# Single changes to a minibinder against an ArsR-type helix-turn-helix protein

The binder covers a patch of helices, strands and loops on an HTH arsR-type domain-containing protein from Actinomycetes. This surface mixes nonpolar side chains with polar and charged ones, and the 87-residue minibinder meets it mainly through its fourth helix.

Target sequence: MTTTTAPNAPSASAPSATTTTACCGITTPGGLTREQAETNATLLKAVADPVRLRLLSIIRDSEGGEACVCDLTPAVGLAQPTVSHHLKVLTEAGLIEREKRGTWAWFRVVPSRLEDVRSIFA

Starting binder: GSRFEELMNEMEEDFEEELKNDPKLRRYFLKLRKILKKVKGVPIKVIIKEIEDLFKEAQEELGGELGPVIMNMIFTAYEVFWDLVDQ

Predicted starting complex, target first:
């Protein structure tokens, strides 16, 4: 028996969240408020870029969860203005923190902010 | 002060020792200041090109011992640039 066709559930109406039995009203507990959705979208936009994901992973995996910009730029192999822009976006989102040590910029991941990203989908 | 003046003063302080000790490096910094003053009045790609060309020239002339300083100044210049763009 090699058929892979699953029966399609017939549906005149889509299944609804089952917190009530009412025919016309659906209350869906646990949905995001508008403010929560806006906050989450802003945070997700900050991480939704291949370069920024790479930068985050490199900084996170560096000793102490921090790295100097002098090491980050060659690690991603992109032009300096591009790397600088992405680091600024991550910093403004609170995902990394910038600290000047001497004349060099150092960046560290902010663990609680990374948890905020994870929890959007928890 | 303006945000431009704040950022350029911070950058000058960050590199105070190097700028004091090398008049050619200071001239490159002053040229950078002129380029960054044009942010918002000139397309982004033009400013990036001018910064790139300026520091390419600086590396050719002063690279040796000042190479790492110039690299740090390039990164810092782009930090200032993006801050000004986002004003």
């Amino acid at each position: 028996m090699t058929t892979t066709t699953a029966p399609n559930a017939p549906s005149a109406s889509a299944p609804s969240a089952t917190t009530t039995t009412a025919c016309c009203g659906i209350t869906t507990p646990g949905g995001l408020t508008r403010e929560q959705a806006e906050t989450n979208a802003t945070l997700l936009k900050a991480v939704a870029d291949p370069v920024r994901l790479r930068l985050l992973s490199i900084i996170r995996d560096s000793e102490g969860g921090e790295a100097c910009v002098c090491d980050l730029t060659p690690a991603v192999g992109l032009a300096q203005p591009t790397v600088s822009h992405h680091l600024k976006v991550l910093t403004e989102a609170g995902l990394i923190e910038r600290e000047k040590r001497g004349t060099w910029a150092w960046f560290r991941v902010v663990p609680s902010r990374l948890e905020d990203v994870r929890s959007i989908f928890a | 002060g303006s945000r431009f003046e704040e950022l350029m003063n911070e950058m000058e302080e960050d590199f105070e020792e190097e700028l004091k000790n090398d008049p050619k490096l200071r001239r490159y910094f002053l040229k950078l200041r002129k380029i960054l003053k044009k942010v918002k009045g000139v397309p982004i790609k033009v400013i990036i090109k001018e910064i790139e060309d300026l520091f390419k020239e600086a590396q050719e002339e002063l690279g040796g011992e000042l190479g790492p300083v110039i690299m740090n100044m390039i990164f810092t210049a782009y930090e200032v640039f993006w801050d000004l763009v986002d004003q």

All structures here are predictions, and each verdict on binding is computed from them rather than measured.

Binder helix 4 runs from the target's Thr103 and Trp104, along the target helix bearing Gln80, Pro81 and Ser84, to Lys88. Binder helices 1 and 3 add peripheral contacts. Each mutant makes one change to the current lead, initially the starting binder, and is compared with it.

## W82L

W82L makes the modelled interaction much weaker. The binder's Trp82, in helix 4, lies against target Ser84, His85 and Lys88 and hydrogen-bonds to the backbone of Pro81. Leucine has neither the broad ring nor its NH donor, so both packing and bonding probably suffer. The mutant cannot be placed reliably on the target, and Trp82 stays.

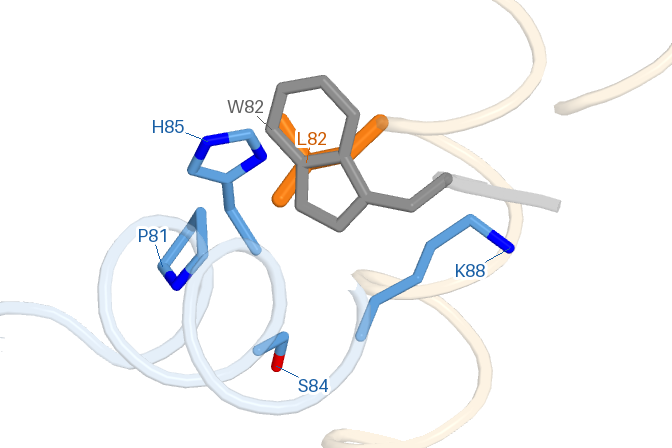
W82L beside target Pro81, Ser84, His85 and Lys88, with the old side chain gray, the new one orange and target residues blue. Each close-up shows one of several predicted models, with close polar atoms joined by dashes; only those that persist from model to model count as bonds in the text.

## N72Y

With N72Y, the predicted loss is large. Asn72 in binder helix 4 touches target Thr103 and Trp104 and hydrogen-bonds to both the side chain and backbone of Thr103. Tyrosine still touches those residues and reaches Val69, but the hydrogen bonds disappear. Extra bulk apparently cannot replace a compact amide matched to this loop, so the change is dropped.

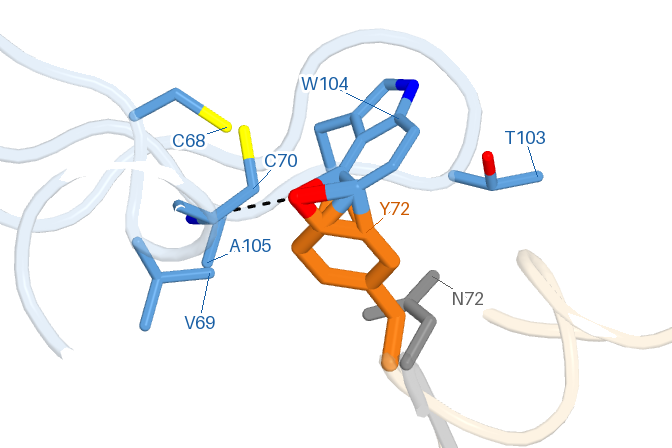
N72Y with target Val69, Thr103, Trp104 and their neighbors.

## P68Q

P68Q leaves the modelled interaction about as strong as before. The binder's Pro68, in helix 4, only grazes target Trp104, whereas glutamine rests against it. That fuller contact brings no evident benefit, and the lead keeps proline.

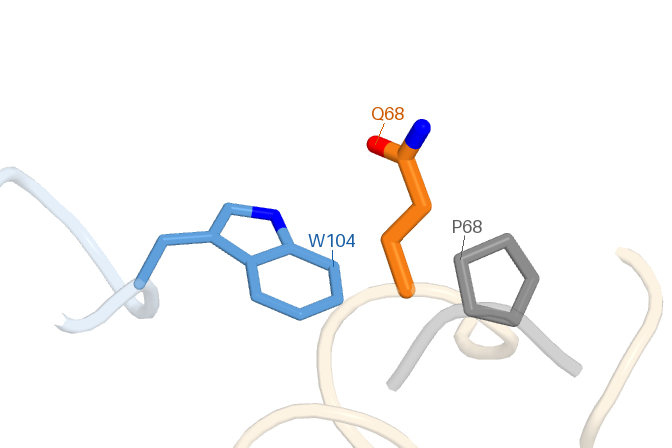
P68Q next to target Trp104.

## Y78I

The change Y78I brings a large predicted loss. Tyr78 in binder helix 4 lies against target Gln80 and Pro81; with isoleucine, the prediction finds no dependable arrangement of the complex. Aromatic faces stack well on proline rings, and a shorter, branched side chain probably cannot cover the same surface. The mutant is set aside.

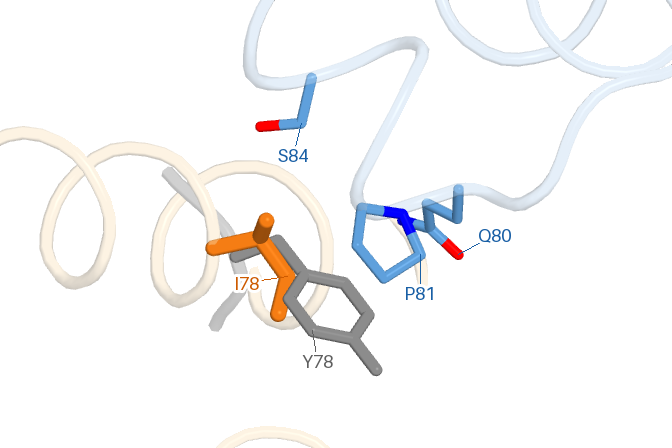
Y78I near target Gln80, Pro81 and Ser84.

## M71F

M71F makes the modelled interaction stronger. Met71 in binder helix 4 hardly reaches target Gln80. Phenylalanine settles against Thr73, Gln80 and Trp104, and a backbone hydrogen bond to Gln80 appears. The rigid ring seems to fill a space that flexible methionine leaves underused. This mutant becomes the current lead.

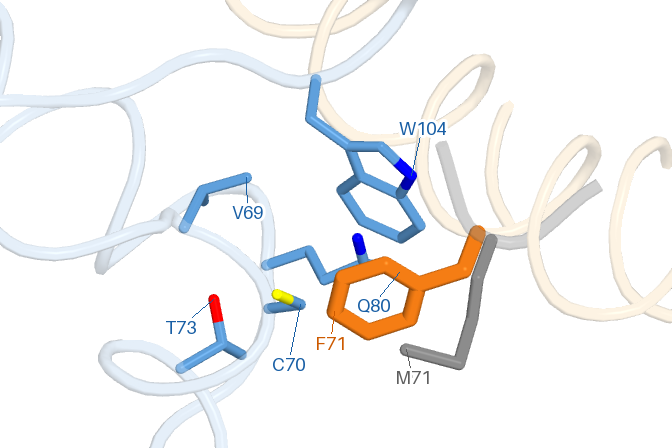
M71F among target Val69, Cys70, Thr73, Gln80 and Trp104.

## W82L again

Applied to the lead carrying Phe71, W82L gives a large predicted loss. Binder Trp82's contacts with target Ser84, His85 and Lys88, and its bond to the Pro81 backbone, again give way to an uncertain placement. The added packing at binder position 71 evidently does not compensate, and tryptophan is retained.

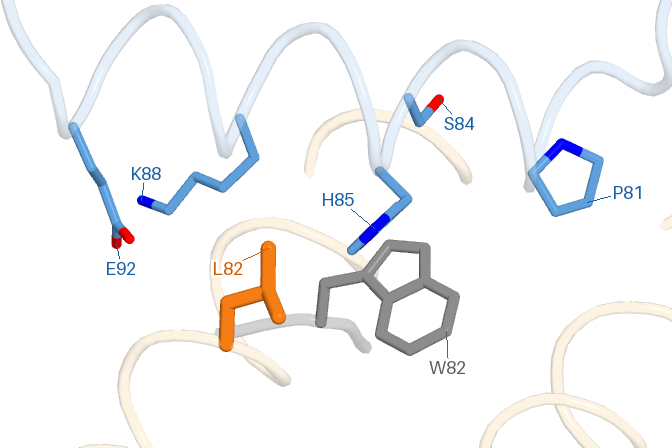
W82L with target Pro81, Ser84, His85, Lys88 and Glu92.

## F75V

Under F75V, the modelled interaction gets weaker. Phe75, in the middle of the binder's helix 4 contact face, reaches target Val69, Ser84, Leu87, Ala105 and Phe107, a largely hydrophobic pocket. Valine touches only Val69 and Gln80 and is probably too short to fill it. Binder Phe71 also shifts, meeting target Cys70 but losing Thr73 and Gln80. Phe75 stays.

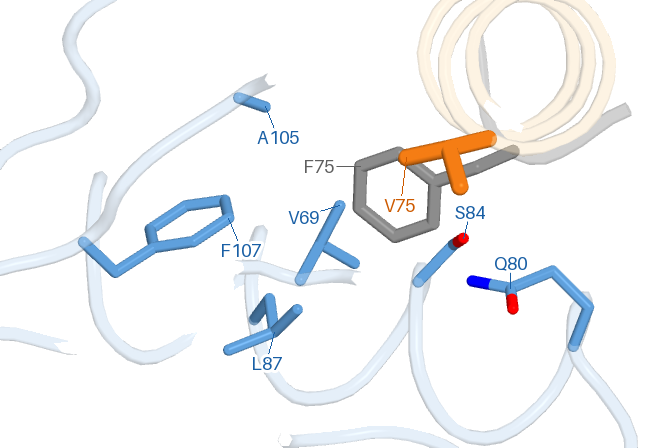
F75V with target Val69, Gln80, Ser84, Leu87, Ala105 and Phe107.

## E79K

E79K weakens the modelled interaction sharply. Glu79 in binder helix 4 forms a salt bridge with target Arg98. Lysine keeps the contact with Arg98 and a backbone hydrogen bond to Ser84, but likely turns attraction into repulsion. Elsewhere, binder Phe71 loses its bond to target Gln80, while binder Asp83 gains a salt bridge with Lys88 and nears the like-charged Glu92. The change is discarded.

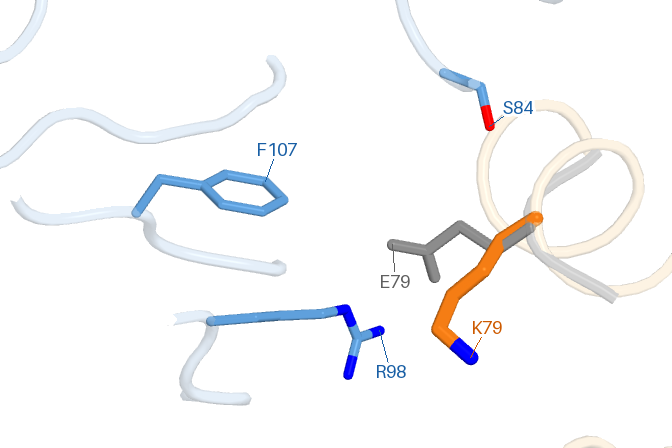
E79K beside target Ser84, Arg98 and Phe107.

## E79Q

For E79Q, the result is a predicted loss. Glutamine keeps glutamate's shape and adds hydrogen bonds to target Ser84, but cannot form the Arg98 salt bridge. Binder Thr76 and Asn72 gain hydrogen bonds to target Arg98 and the Ala105 backbone, respectively, while binder helix 1 loses packing against Lys100 and Thr103. New neutral bonds seem a poor substitute for the charge pair, and Glu79 remains.

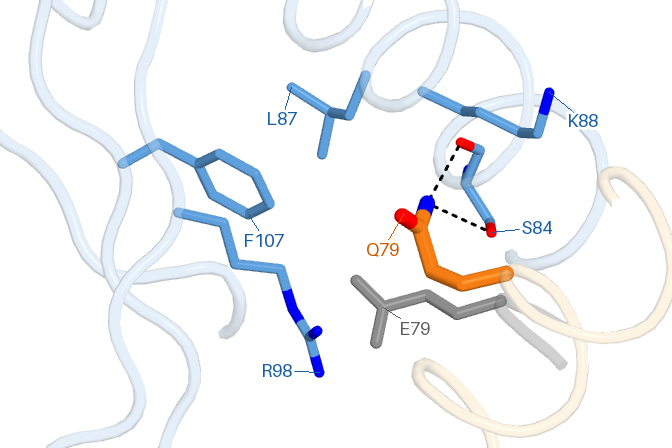
E79Q with target Ser84, Leu87, Lys88, Arg98 and Phe107.

## F71L

After F71L, the modelled interaction is far weaker. Leucine keeps the contact with target Trp104 but loses Thr73 and Gln80, including the backbone hydrogen bond. Binder Phe15 also leaves target Thr103, and binder Asn72 loses its bond to that side chain. Hydrophobicity alone appears insufficient without the ring's reach, so the lead keeps Phe71.

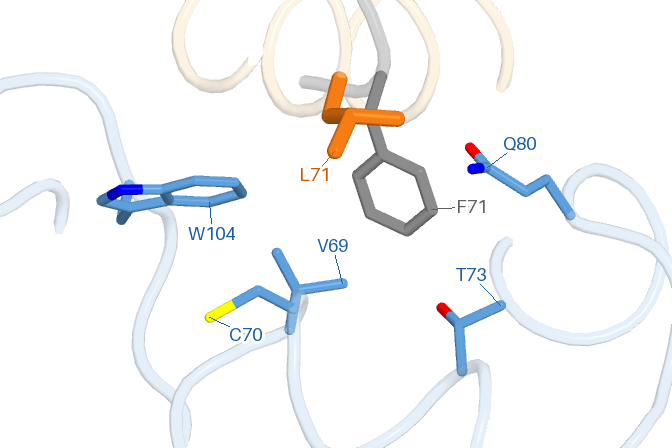
F71L among target Val69, Cys70, Thr73, Gln80 and Trp104.

## E79T

E79T yields a weaker modelled interaction. The backbone hydrogen bond to target Ser84 survives, but the short, neutral threonine no longer engages Arg98. Both neutral replacements at binder position 79 cost less than lysine, which suggests that losing the negative charge hurts and reversing it hurts more. Glutamate is kept.

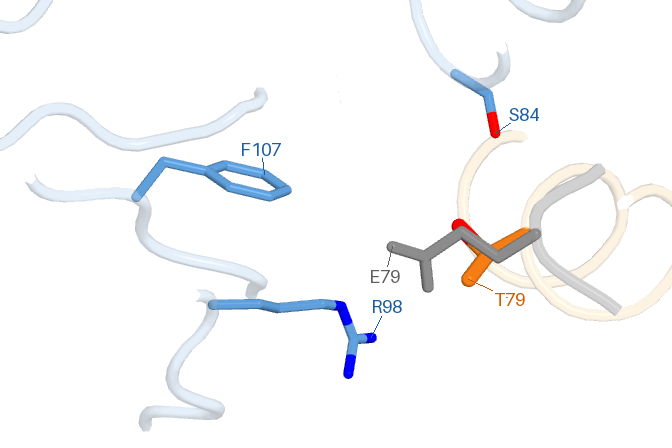
E79T near target Ser84, Arg98 and Phe107.

## D83E

With D83E, predicted binding is essentially unchanged. Asp83 in binder helix 4 just brushes target Lys88. The longer glutamate lies against that lysine but also approaches the negative Glu92, and binder Pro68 loses contact with target Trp104. These effects may cancel, and the change is not carried forward.

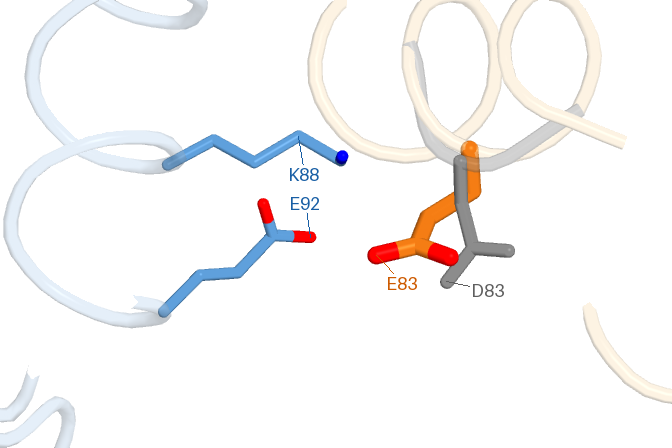
D83E with target Lys88 and Glu92.

## D14E

D14E registers as a predicted loss. Asp14 in binder helix 1 touches target Lys100 and forms a salt bridge with it. Glutamate still touches Lys100 but pairs with Arg98 instead, and binder Phe71 loses its backbone bond to target Gln80. The extra methylene seems to carry the charge to a less useful partner, one already served by binder Glu79. Aspartate stays.

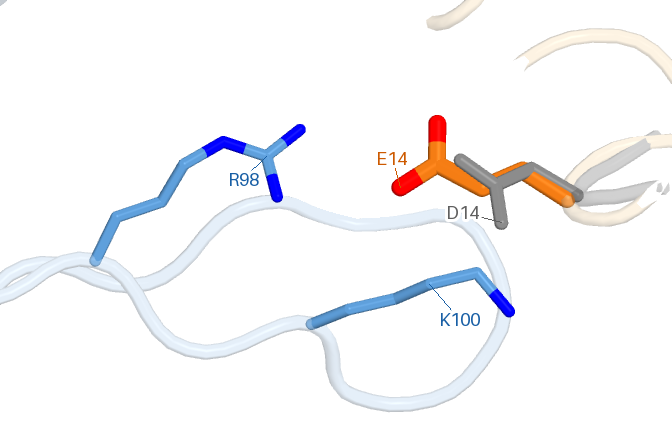
D14E beside target Arg98 and Lys100.

## Y78F

Y78F produces a predicted gain. Phenylalanine in binder helix 4 meets target Gln80 and Pro81 just as tyrosine does, so the contacts alone do not explain the result. The hydroxyl has no hydrogen bond to the target, and removing it may spare the cost of shedding its water while preserving the ring that isoleucine lacks. The current lead now carries M71F and Y78F.

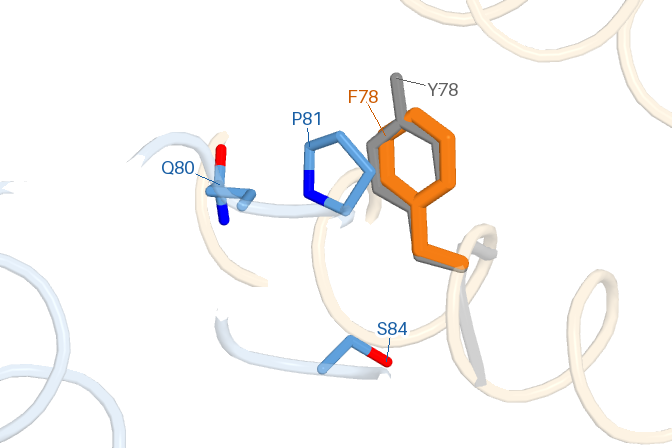
Y78F near target Gln80, Pro81 and Ser84.

## D14A

D14A leaves the modelled interaction much weaker. Alanine in binder helix 1 still touches target Lys100 but cannot form the salt bridge. Together with the glutamate result, this points to a need for a negative charge placed to pair with that particular lysine. The lead retains Asp14.

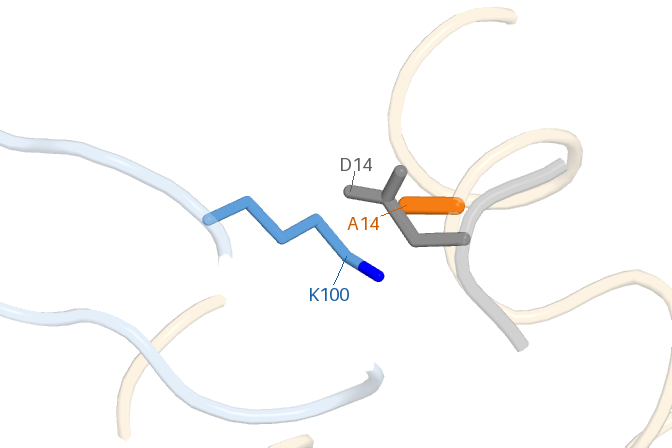
D14A next to target Lys100.

## Q59M

With Q59M, the modelled interaction gets stronger. Neither side chain at this position in binder helix 3 has a lasting contact with the target, so any effect is presumably indirect. Binder Phe75 trades target Leu87 and Phe107 for Gln80 and Val83. Binder Trp82 gains a hydrogen bond to target Ser84, while Glu79 loses its backbone bond there. Why these shifts arise is unclear. Q59M joins the current lead.

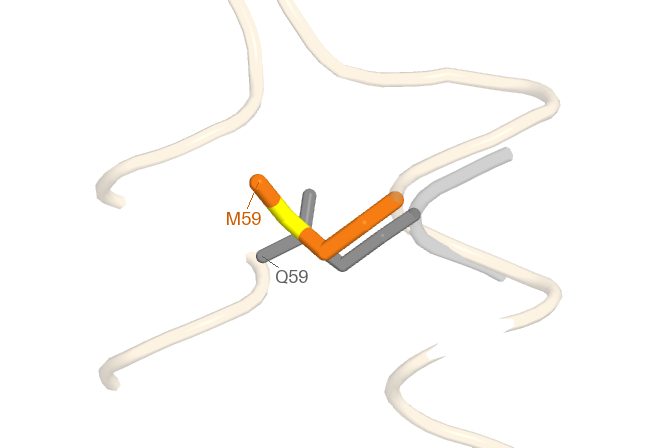
Q59M, with no target residue close enough to draw.

## G1D

G1D results in a large predicted loss. The binder's N-terminal residue sits in a loop and does not consistently touch the target as either glycine or aspartate. Binder Phe75 returns from target Gln80 and Val83 to Leu87 and Phe107, and binder Trp82 loses its bond to Ser84. This undoes several shifts seen with Q59M, but does not account for the size of the loss. Gly1 stays.

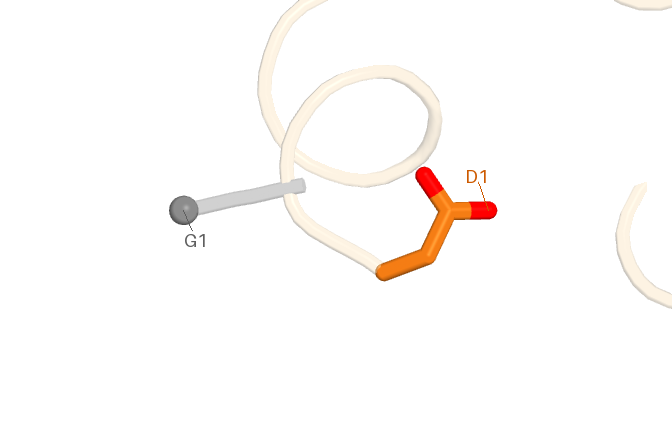
G1D, with the old binder laid onto the new pose and no target residue close enough to draw.

## F71V

F71V greatly weakens the modelled interaction. Like leucine, valine reaches only target Trp104, giving up Thr73 and Gln80. Despite some added packing by binder Pro68 and Phe75, the salt bridge from binder Asp14 to target Lys100 breaks, and binder Phe15 and Asn72 lose interactions with Thr103. The ring at position 71 may therefore help seat this whole end of the interface, and it is retained.

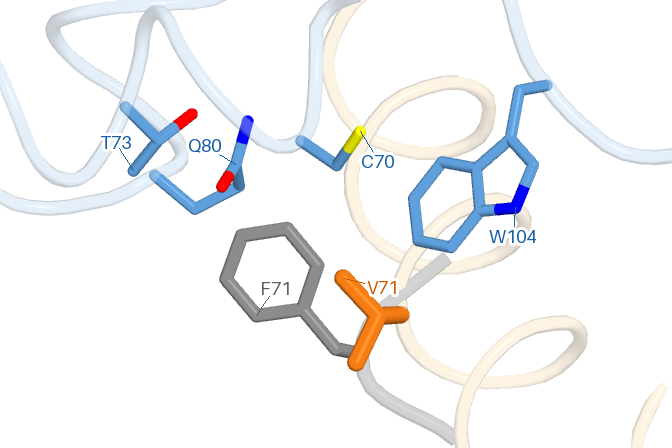
F71V with target Cys70, Thr73, Gln80 and Trp104.

## W82L on the current lead

Here W82L causes a large predicted loss. In this lead, binder Trp82 hydrogen-bonds to target Ser84 as well as the Pro81 backbone, while resting against Ser84, His85 and Lys88. With leucine, no trustworthy placement emerges. The same result in three backgrounds suggests that the indole is an anchor, and it stays.

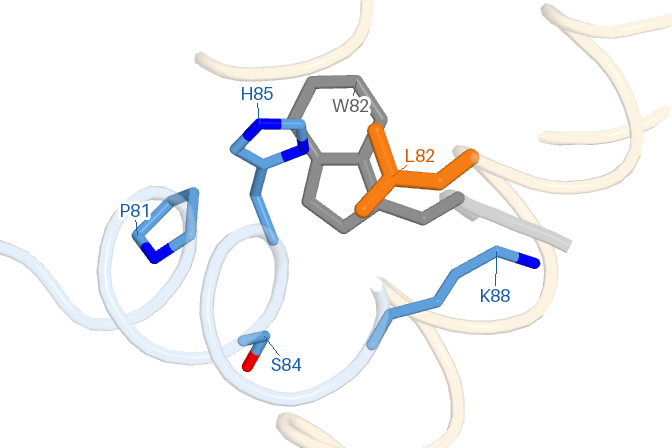
W82L beside target Pro81, Ser84, His85 and Lys88.

## What this target wants from a binder

The best design carries M71F, Y78F and Q59M. Its interface is confidently modelled, and its predicted interaction is far stronger than the starting binder's.

Final binder: GSRFEELMNEMEEDFEEELKNDPKLRRYFLKLRKILKKVKGVPIKVIIKEIEDLFKEAMEELGGELGPVIFNMIFTAFEVFWDLVDQ

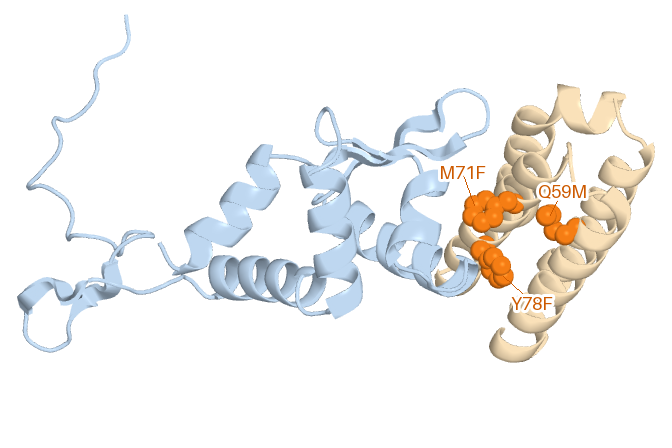
The final complex, with the target pale blue, the binder pale orange and side chains that differ from the start as orange spheres.

The predictions favor an aromatic face on binder helix 4. Phe71 spans target Thr73, Gln80 and Trp104, and Phe75 sits against Val69, Gln80, Val83 and Ser84. Position 78 covers Gln80 and Pro81, with phenylalanine preferred to tyrosine. Trp82 combines broad packing with hydrogen bonds to Pro81 and Ser84. Every aliphatic replacement tried at these positions weakens the modelled interaction.

Around that face, the predictions favor precisely placed polar groups: binder Asn72 bonded to target Thr103, Glu79 paired with Arg98, and Asp14 paired with Lys100. They argue against tyrosine at 72, a neutral or positive residue at 79, and lengthening or removing the acid at 14.

Binder Phe15, Ile48, Ile74 and Asp86 also contact the target but are untested, and the longer side chains tried at 68 and 83 bring no predicted benefit. Away from the interface, the predictions prefer methionine at 59 and disfavor aspartate at 1, for reasons the contacts leave open.